A binder at this site has to grip a surface with few large nonpolar side chains to hold on to. The target is a GGDEF domain-containing protein from Streptomyces, and the site is a short leucine-proline-alanine loop flanked by helical stretches, where nonpolar residues lie among an aspartate, a histidine and a lysine. The problem is to cover the nonpolar parts while leaving the polar groups with partners or access to water.

Target sequence: MDTRVLTVLLAVGWAVHAAFLTHRLGFARRDPLTKLLTRDWWEVRARRIIRRHPNAVVVMLDLDDLKVLNDTFGHEAGDTALVAVAERLTAWCGTAGVAARVGGDEFVAVITDPNATSGLPALTAVLQQPLSYDEQTVPLAASVGACHVADLPARALTHALKAADLAMYSVKGHSRRNR

The starting design is a helical minibinder of 65 residues: MSIKEKLQEFRERLSESENLEEAEQVQKEFQQYIEQQDDLDDEEDMKGILSLNRKVKAKIAAFRQ

This is the structural model for those sequences.
Amino acid sequence: MDTRVLTVLLAVGWAVHAAFLTHRLGFARRDPLTKLLTRDWWEVRARRIIRRHPNAVVVMLDLDDLKVLNDTFGHEAGDTALVAVAERLTAWCGTAGVAARVGGDEFVAVITDPNATSGLPALTAVLQQPLSYDEQTVPLAASVGACHVADLPARALTHALKAADLAMYSVKGHSRRNR
Amino acid sequence: MSIKEKLQEFRERLSESENLEEAEQVQKEFQQYIEQQDDLDDEEDMKGILSLNRKVKAKIAAFRQ
């Protein structure tokens, strides 16, 4: 076999193998409903961002009463709500950050600088814009918490997520964990 | 030693700091201690950590003037 032919066949084989691995990693990387990153892949990106950007902000949010929404308007309405929140969160992040869906109704984001977005105060209003579904206006409620990484003694993602979680539950008026 | 007890130790050492070098040493040790903590599940511990970090930064800023 000509050495040039063998070299081409090996290069094609490697390219096919790399494409297959990339496709499999893509499925593992993204939530099939919202197309956001899954938790594990988001955490890799988030750790890099908070290490490199001292003004980084970690955001945690959930949709309030998604079960009630599903029970009232059906599960397809709930899925549409999750997709809408993912799109709004992605648009809010822009090029400044990256978002993930980490649970059924839970999302996270990390941004390099809050000044590169419409700002943290605007986020809740953006997420809570009513959803138009099946000719109905479906109300959305979201609880949002954030941690400016600069407020932490060490730039650890797990600490930022816990601080953001604390802030999210304080906004809800939930202090049942401490009562 | 619990996180609460360790935070109190750092608070006392910060209070006793009389110059920039001493305050920066407290900051370094505080940061290293927190980096080693995987379990920051207690809400009051997290509040204490955030509060102490703010105080450490403020004292260092004061010495740098």

All structures and effects on binding are computed by a model, and none is measured.

At the start, binder residues from helices 2 and 3 surround target P153. The loop between those helices runs past target H159, and the beginning of helix 3 reaches target K162, A163 and L166. Each new design is made from the working design, the best so far, and is compared with it.

## Design 1: D38R + L50K

Binder D38, in the loop, has no consistent contact with the target, while L50, in helix 3, grazes target D151 and L152. With both replaced by basic residues, the design is predicted to bind far worse and is set aside.

The model cannot place this binder reliably, so its contacts are unknown. A lysine might seem a good partner for target D151, but position 50 may be too sheltered to take a charge. The arginine could also contribute to the loss.

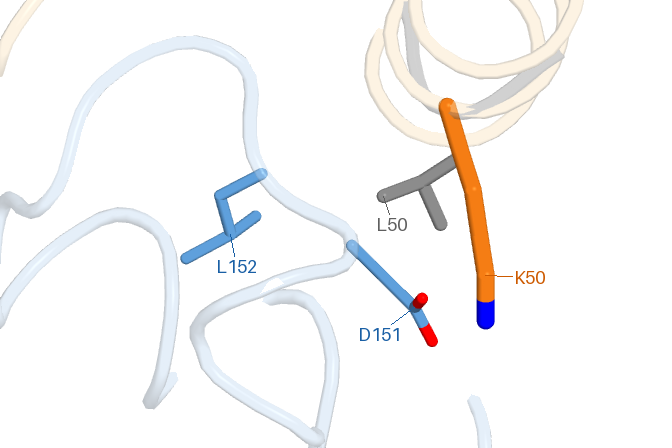
L50K is overlaid on the earlier pose near target D151 and L152, with the old side chain gray, the new one orange and target residues blue. In every panel, a dashed line is a polar contact in that particular model; the description keeps to bonds found in a majority of the models.

## Design 2: E35I + Q37T

In helix 2, binder E35 rests against target A154, and in the loop, Q37 makes a backbone hydrogen bond to target H159. The modelled interaction gets weaker, and neither mutation is kept.

No dependable arrangement of the complex emerges. Both new side chains branch at the beta carbon, which restricts the backbone and might disturb the turn toward H159. Even a backbone hydrogen bond can depend on the side chain in this way.

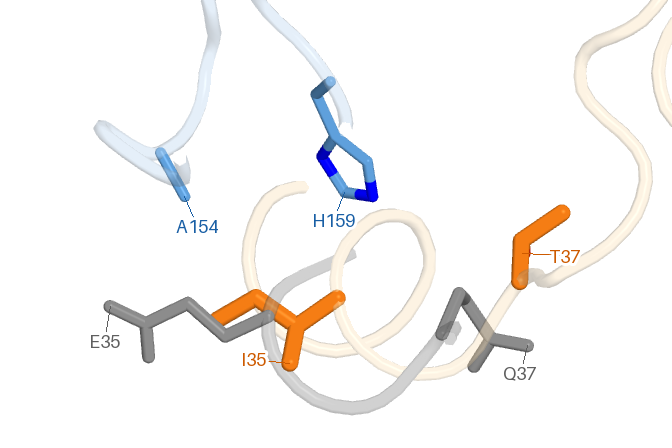
E35I + Q37T is shown with target A154 and H159.

## Design 3: Q31H + M46Q

Binder Q31, in helix 2, touches target P153, and M46, in helix 3, lies across target H159, K162 and A163. Together the mutations are predicted to diminish binding sharply, so the starting design stays.

The binder's position becomes uncertain. Glutamine is about as long as methionine, but its amide is costly to bury without hydrogen-bond partners. That makes M46Q a plausible cause, although its effect cannot be separated from that of Q31H.

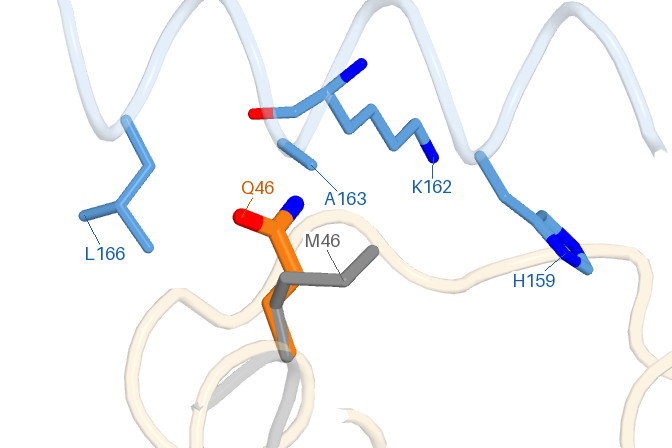
M46Q is superimposed on the earlier pose among target H159, K162, A163 and L166.

## Design 4: M46H + K47I

These mutations alter neighbours in binder helix 3: M46, which meets target H159, K162 and A163, and K47, which leans on target L166. The result is predicted to bind much worse and is dropped.

There is no trustworthy structure to inspect. Isoleucine could in principle suit a leucine partner, but a rigid, polar histidine ring probably cannot follow the surface as flexible methionine does.

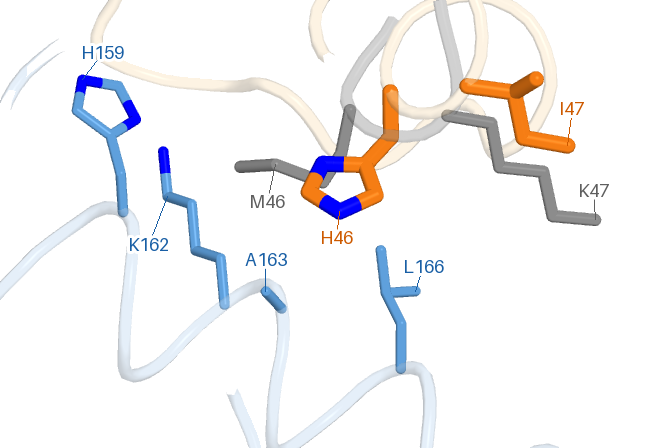
M46H + K47I appears beside target H159, K162, A163 and L166.

## Design 5: Q37A + I49V

Two binder side chains are shortened: Q37, the loop residue with a backbone hydrogen bond to target H159, and I49, which presses on target P153 from helix 3. This pair is predicted to diminish binding and is not carried forward.

The model settles on no clear placement. Valine may leave a small gap beside the proline, or alanine may change the loop's preferred shape.

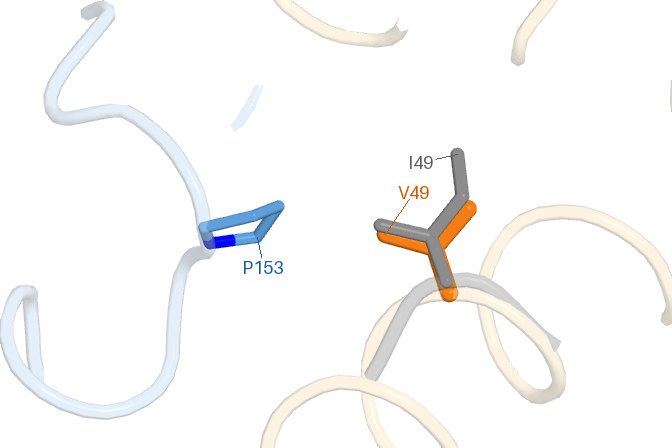
I49V is shown next to target P153.

## Design 6: E35M + Q37G

Binder E35, against target A154, becomes methionine, and Q37, bonded through the backbone to target H159, becomes glycine. The modelled interaction gets much weaker, leaving the working design unchanged.

New contacts cannot be assigned with confidence. Glycine may make the loop more costly to order against the target. Threonine and alanine here also accompany predicted losses, which suggests that the glutamine side chain matters, though each comes with a second mutation.

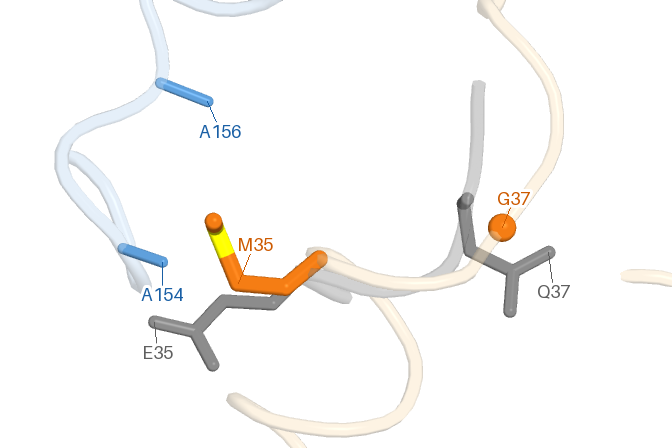
E35M + Q37G is drawn with target A154 and A156.

## Design 7: M46I

Alone this time, binder M46 is exchanged for another nonpolar residue at its seat on target H159, K162 and A163. The design is predicted to bind far worse, and methionine stays.

Although the complex is too uncertain to read, the loss belongs to this one mutation. Hydrophobicity is evidently not enough. Isoleucine is shorter and branched, and probably lacks the necessary reach. A need for a long, flexible, nonpolar side chain would also fit the glutamine and histidine results.

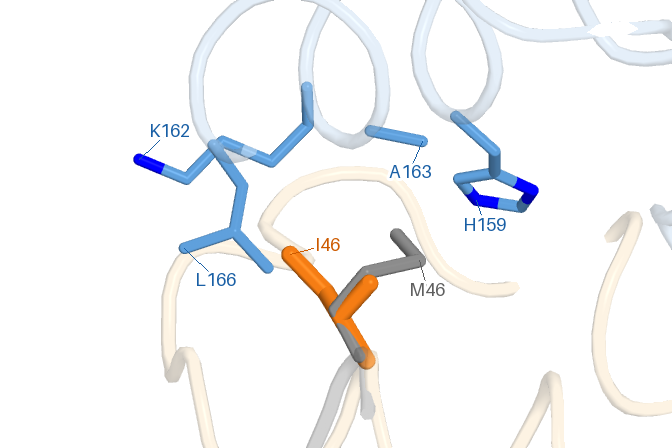
M46I is shown amid target H159, K162, A163 and L166.

## Design 8: E35F + N53W

Aromatic rings replace binder E35, next to target A154, and N53, which hydrogen bonds from helix 3 to the backbone of target D151 and touches P153. The binder is predicted to bind worse, so both mutations are discarded.

F35 still meets A154. W53 spreads over target D151, L152 and P153 and hydrogen bonds to the L152 backbone. However, the bond to D151 is gone, as is the one from binder K57 to the backbone of target A150. The added bulk may disrupt a polar fit that is worth more than the extra surface covered.

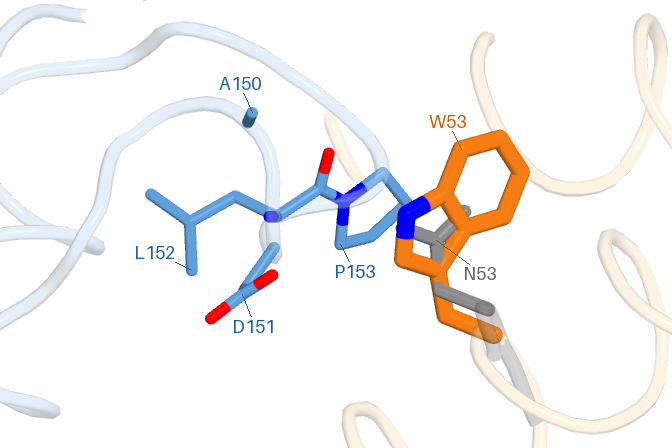
N53W is drawn against target A150, D151, L152 and P153.

## Design 9: I34M

Binder I34 sits in helix 2, in the group around target P153. Methionine here is predicted to boost binding, and this becomes the working design.

M34 keeps the proline contact and also reaches target H159. Elsewhere, binder M46 gains contact with target L166, while E35 eases away from target A154. The longer, unbranched side chain probably lets the binder settle more closely against the target helix.

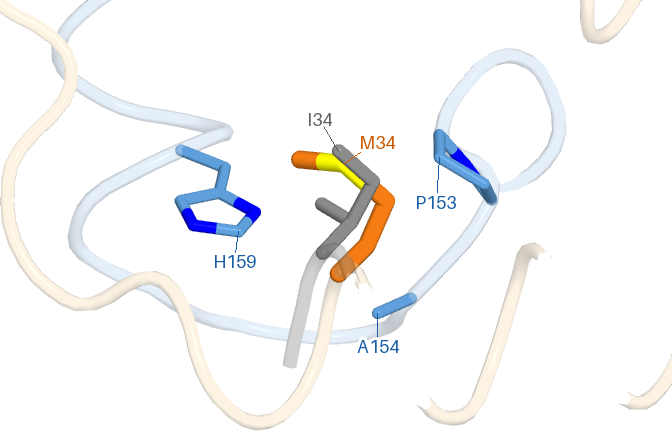
I34M is shown with target P153, A154 and H159.

## Design 10: E35A + L50R

In the working design, binder E35 only brushes target A154, and L50 lightly touches target D151 and L152. With these mutations the modelled interaction gets far weaker, and the pair is set aside.

A35 remains marginal, while R50 makes fuller contact with D151 and L152. Farther away, the working design's backbone hydrogen bonds from binder D38 to target T158 and from binder D41 to target K162 disappear, and M46 loses target H159. Making room for arginine may lever the binder off the target helix.

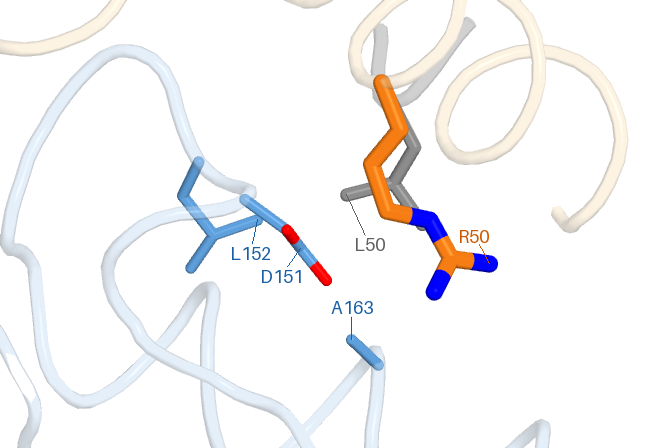
L50R appears with target D151, L152 and A163.

## Design 11: D41Q

Binder D41, in the loop, forms a backbone hydrogen bond to target K162. Predicted binding is essentially unchanged with glutamine, and the working design keeps D41.

Q41 makes the same bond. The contact appears not to need a negative side chain at this position, even with a lysine as its partner.

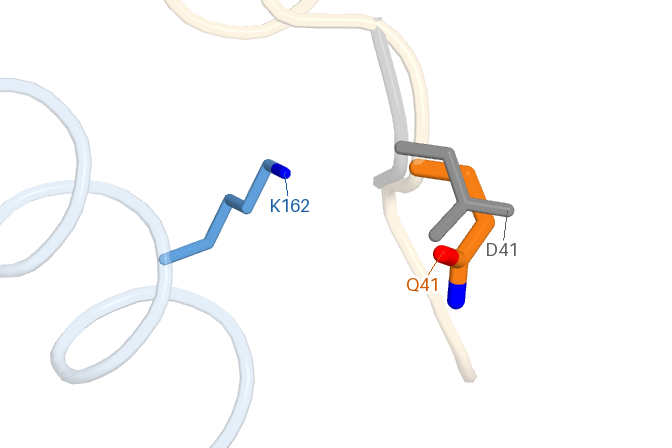
D41Q is shown beside target K162.

## Design 12: D39Q + L40V

Both mutations fall in the binder loop, where D39 has no lasting target contact and L40 lies against target H159. The design is predicted to bind better, and both join I34M in the working design.

V40 retains the histidine contact, and Q39 just reaches target T158. These small differences do not explain the gain. A more compact side chain may fit better, or removing a charge may ease repulsion within a very acidic loop.

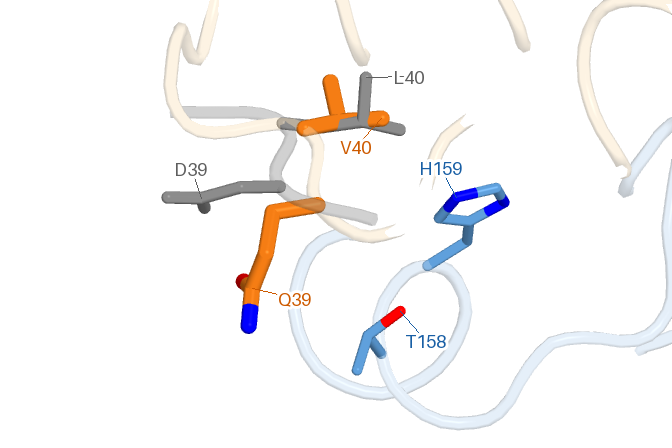
D39Q + L40V is drawn with target T158 and H159.

## Design 13: I49M + L50H

In helix 3, binder I49 contacts target P153, and L50 now rests on target D151. Mutating them together is predicted to diminish binding greatly, so both original residues remain.

The model finds no convincing way to seat the binder. Histidine follows lysine and arginine as a polar replacement for L50 that accompanies a large loss, suggesting a preference for leucine's size and nonpolar character. I49M may also disturb the fit around the proline.

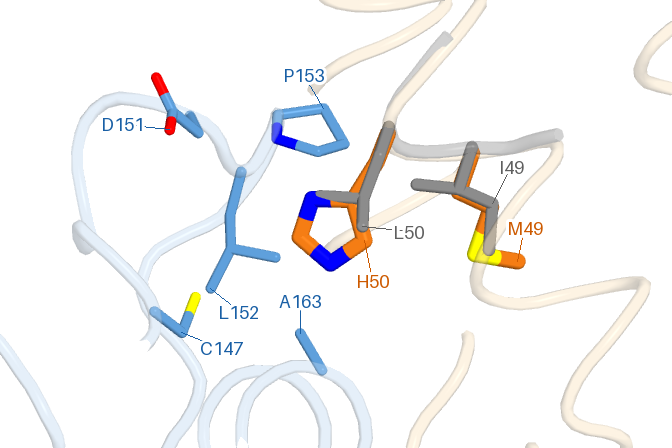
I49M + L50H is overlaid on the earlier pose with target C147, D151, L152, P153 and A163.

## Design 14: E35A + E43D

Binder E35 skims target A154, and E43, at the start of helix 3, lies against target L166. The modelled interaction gets stronger, and the working design takes both mutations.

D43 keeps the L166 contact and adds a salt bridge to target K162, while A35 scarcely meets A154. The shorter acid probably holds its charge in a better place for the lysine. Alanine may also help by favoring helix 2, so neither mutation can take sole credit. Its presence here does suggest that L50R drives the loss in design 10.

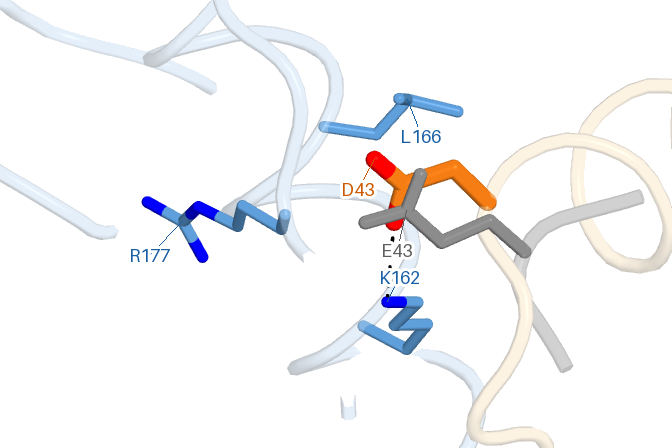
E43D is shown with target K162, L166 and R177.

## Design 15: Q37N + N53R

Binder Q37 supplies the backbone hydrogen bond to target H159, and N53 bonds to the backbone of target D151 while touching P153. This design is predicted to bind much worse and is not kept.

Its placement is too doubtful to give contacts. Arginine, like tryptophan, may be too large to reproduce asparagine's close approach to the target backbone, and shortening Q37 may also unsettle the loop.

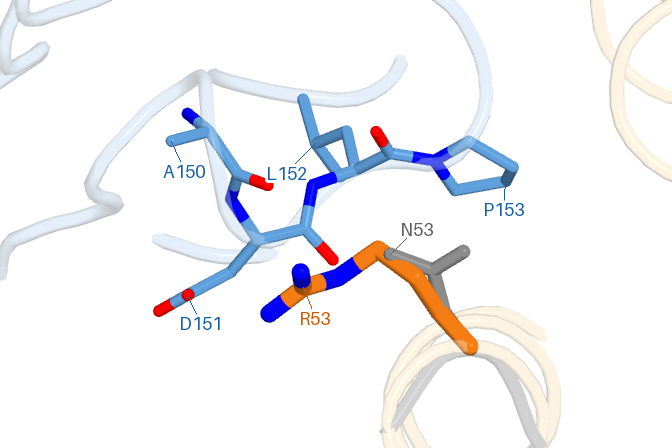
N53R is superimposed on the earlier pose near target A150, D151, L152 and P153.

## The resulting design

Design 14 is the best overall. It carries I34M + E35A + D39Q + L40V + E43D and is predicted to bind far better than the start, with a confidently modelled interface.

Final sequence: MSIKEKLQEFRERLSESENLEEAEQVQKEFQQYMAQQDQVDDDEDMKGILSLNRKVKAKIAAFRQ

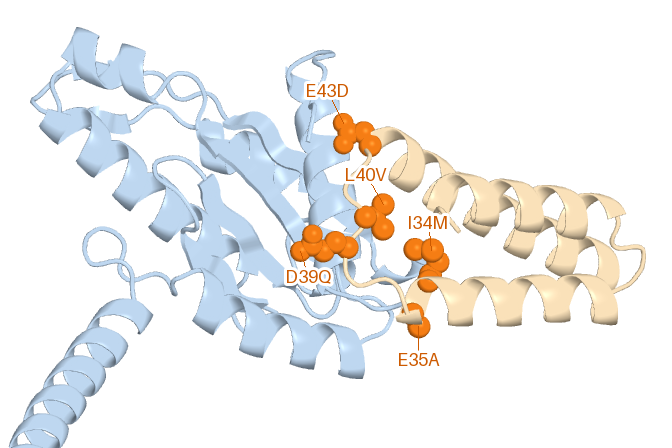
The whole final complex has the target in pale blue and the binder in pale orange, with side chains that differ from the start as orange spheres.

## What this target wants

The predictions favor a snug, mostly nonpolar enclosure for target P153, formed by binder F30, Q31, M34, I49 and N53. They prefer methionine to isoleucine at both 34 and 46, with M46 spanning target H159, K162, A163 and L166. Around it, they favor a compact V40 on H159, K47 against L166, and a short acid at 43 to pair with K162.

The other favored polar contacts involve backbone atoms. Binder N53 and K57 bond to the backbone of target D151 and A150, and binder Q37, D38 and D41 make backbone bonds to target H159, T158 and K162, respectively. Position 41 accepts aspartate or glutamine, and positions 35 and 39 need no acid.

The predictions argue against polar or beta-branched residues at 46. On the less direct evidence of paired mutations, they also disfavor basic or polar residues at 50, bulky ones at 53, and replacing Q37.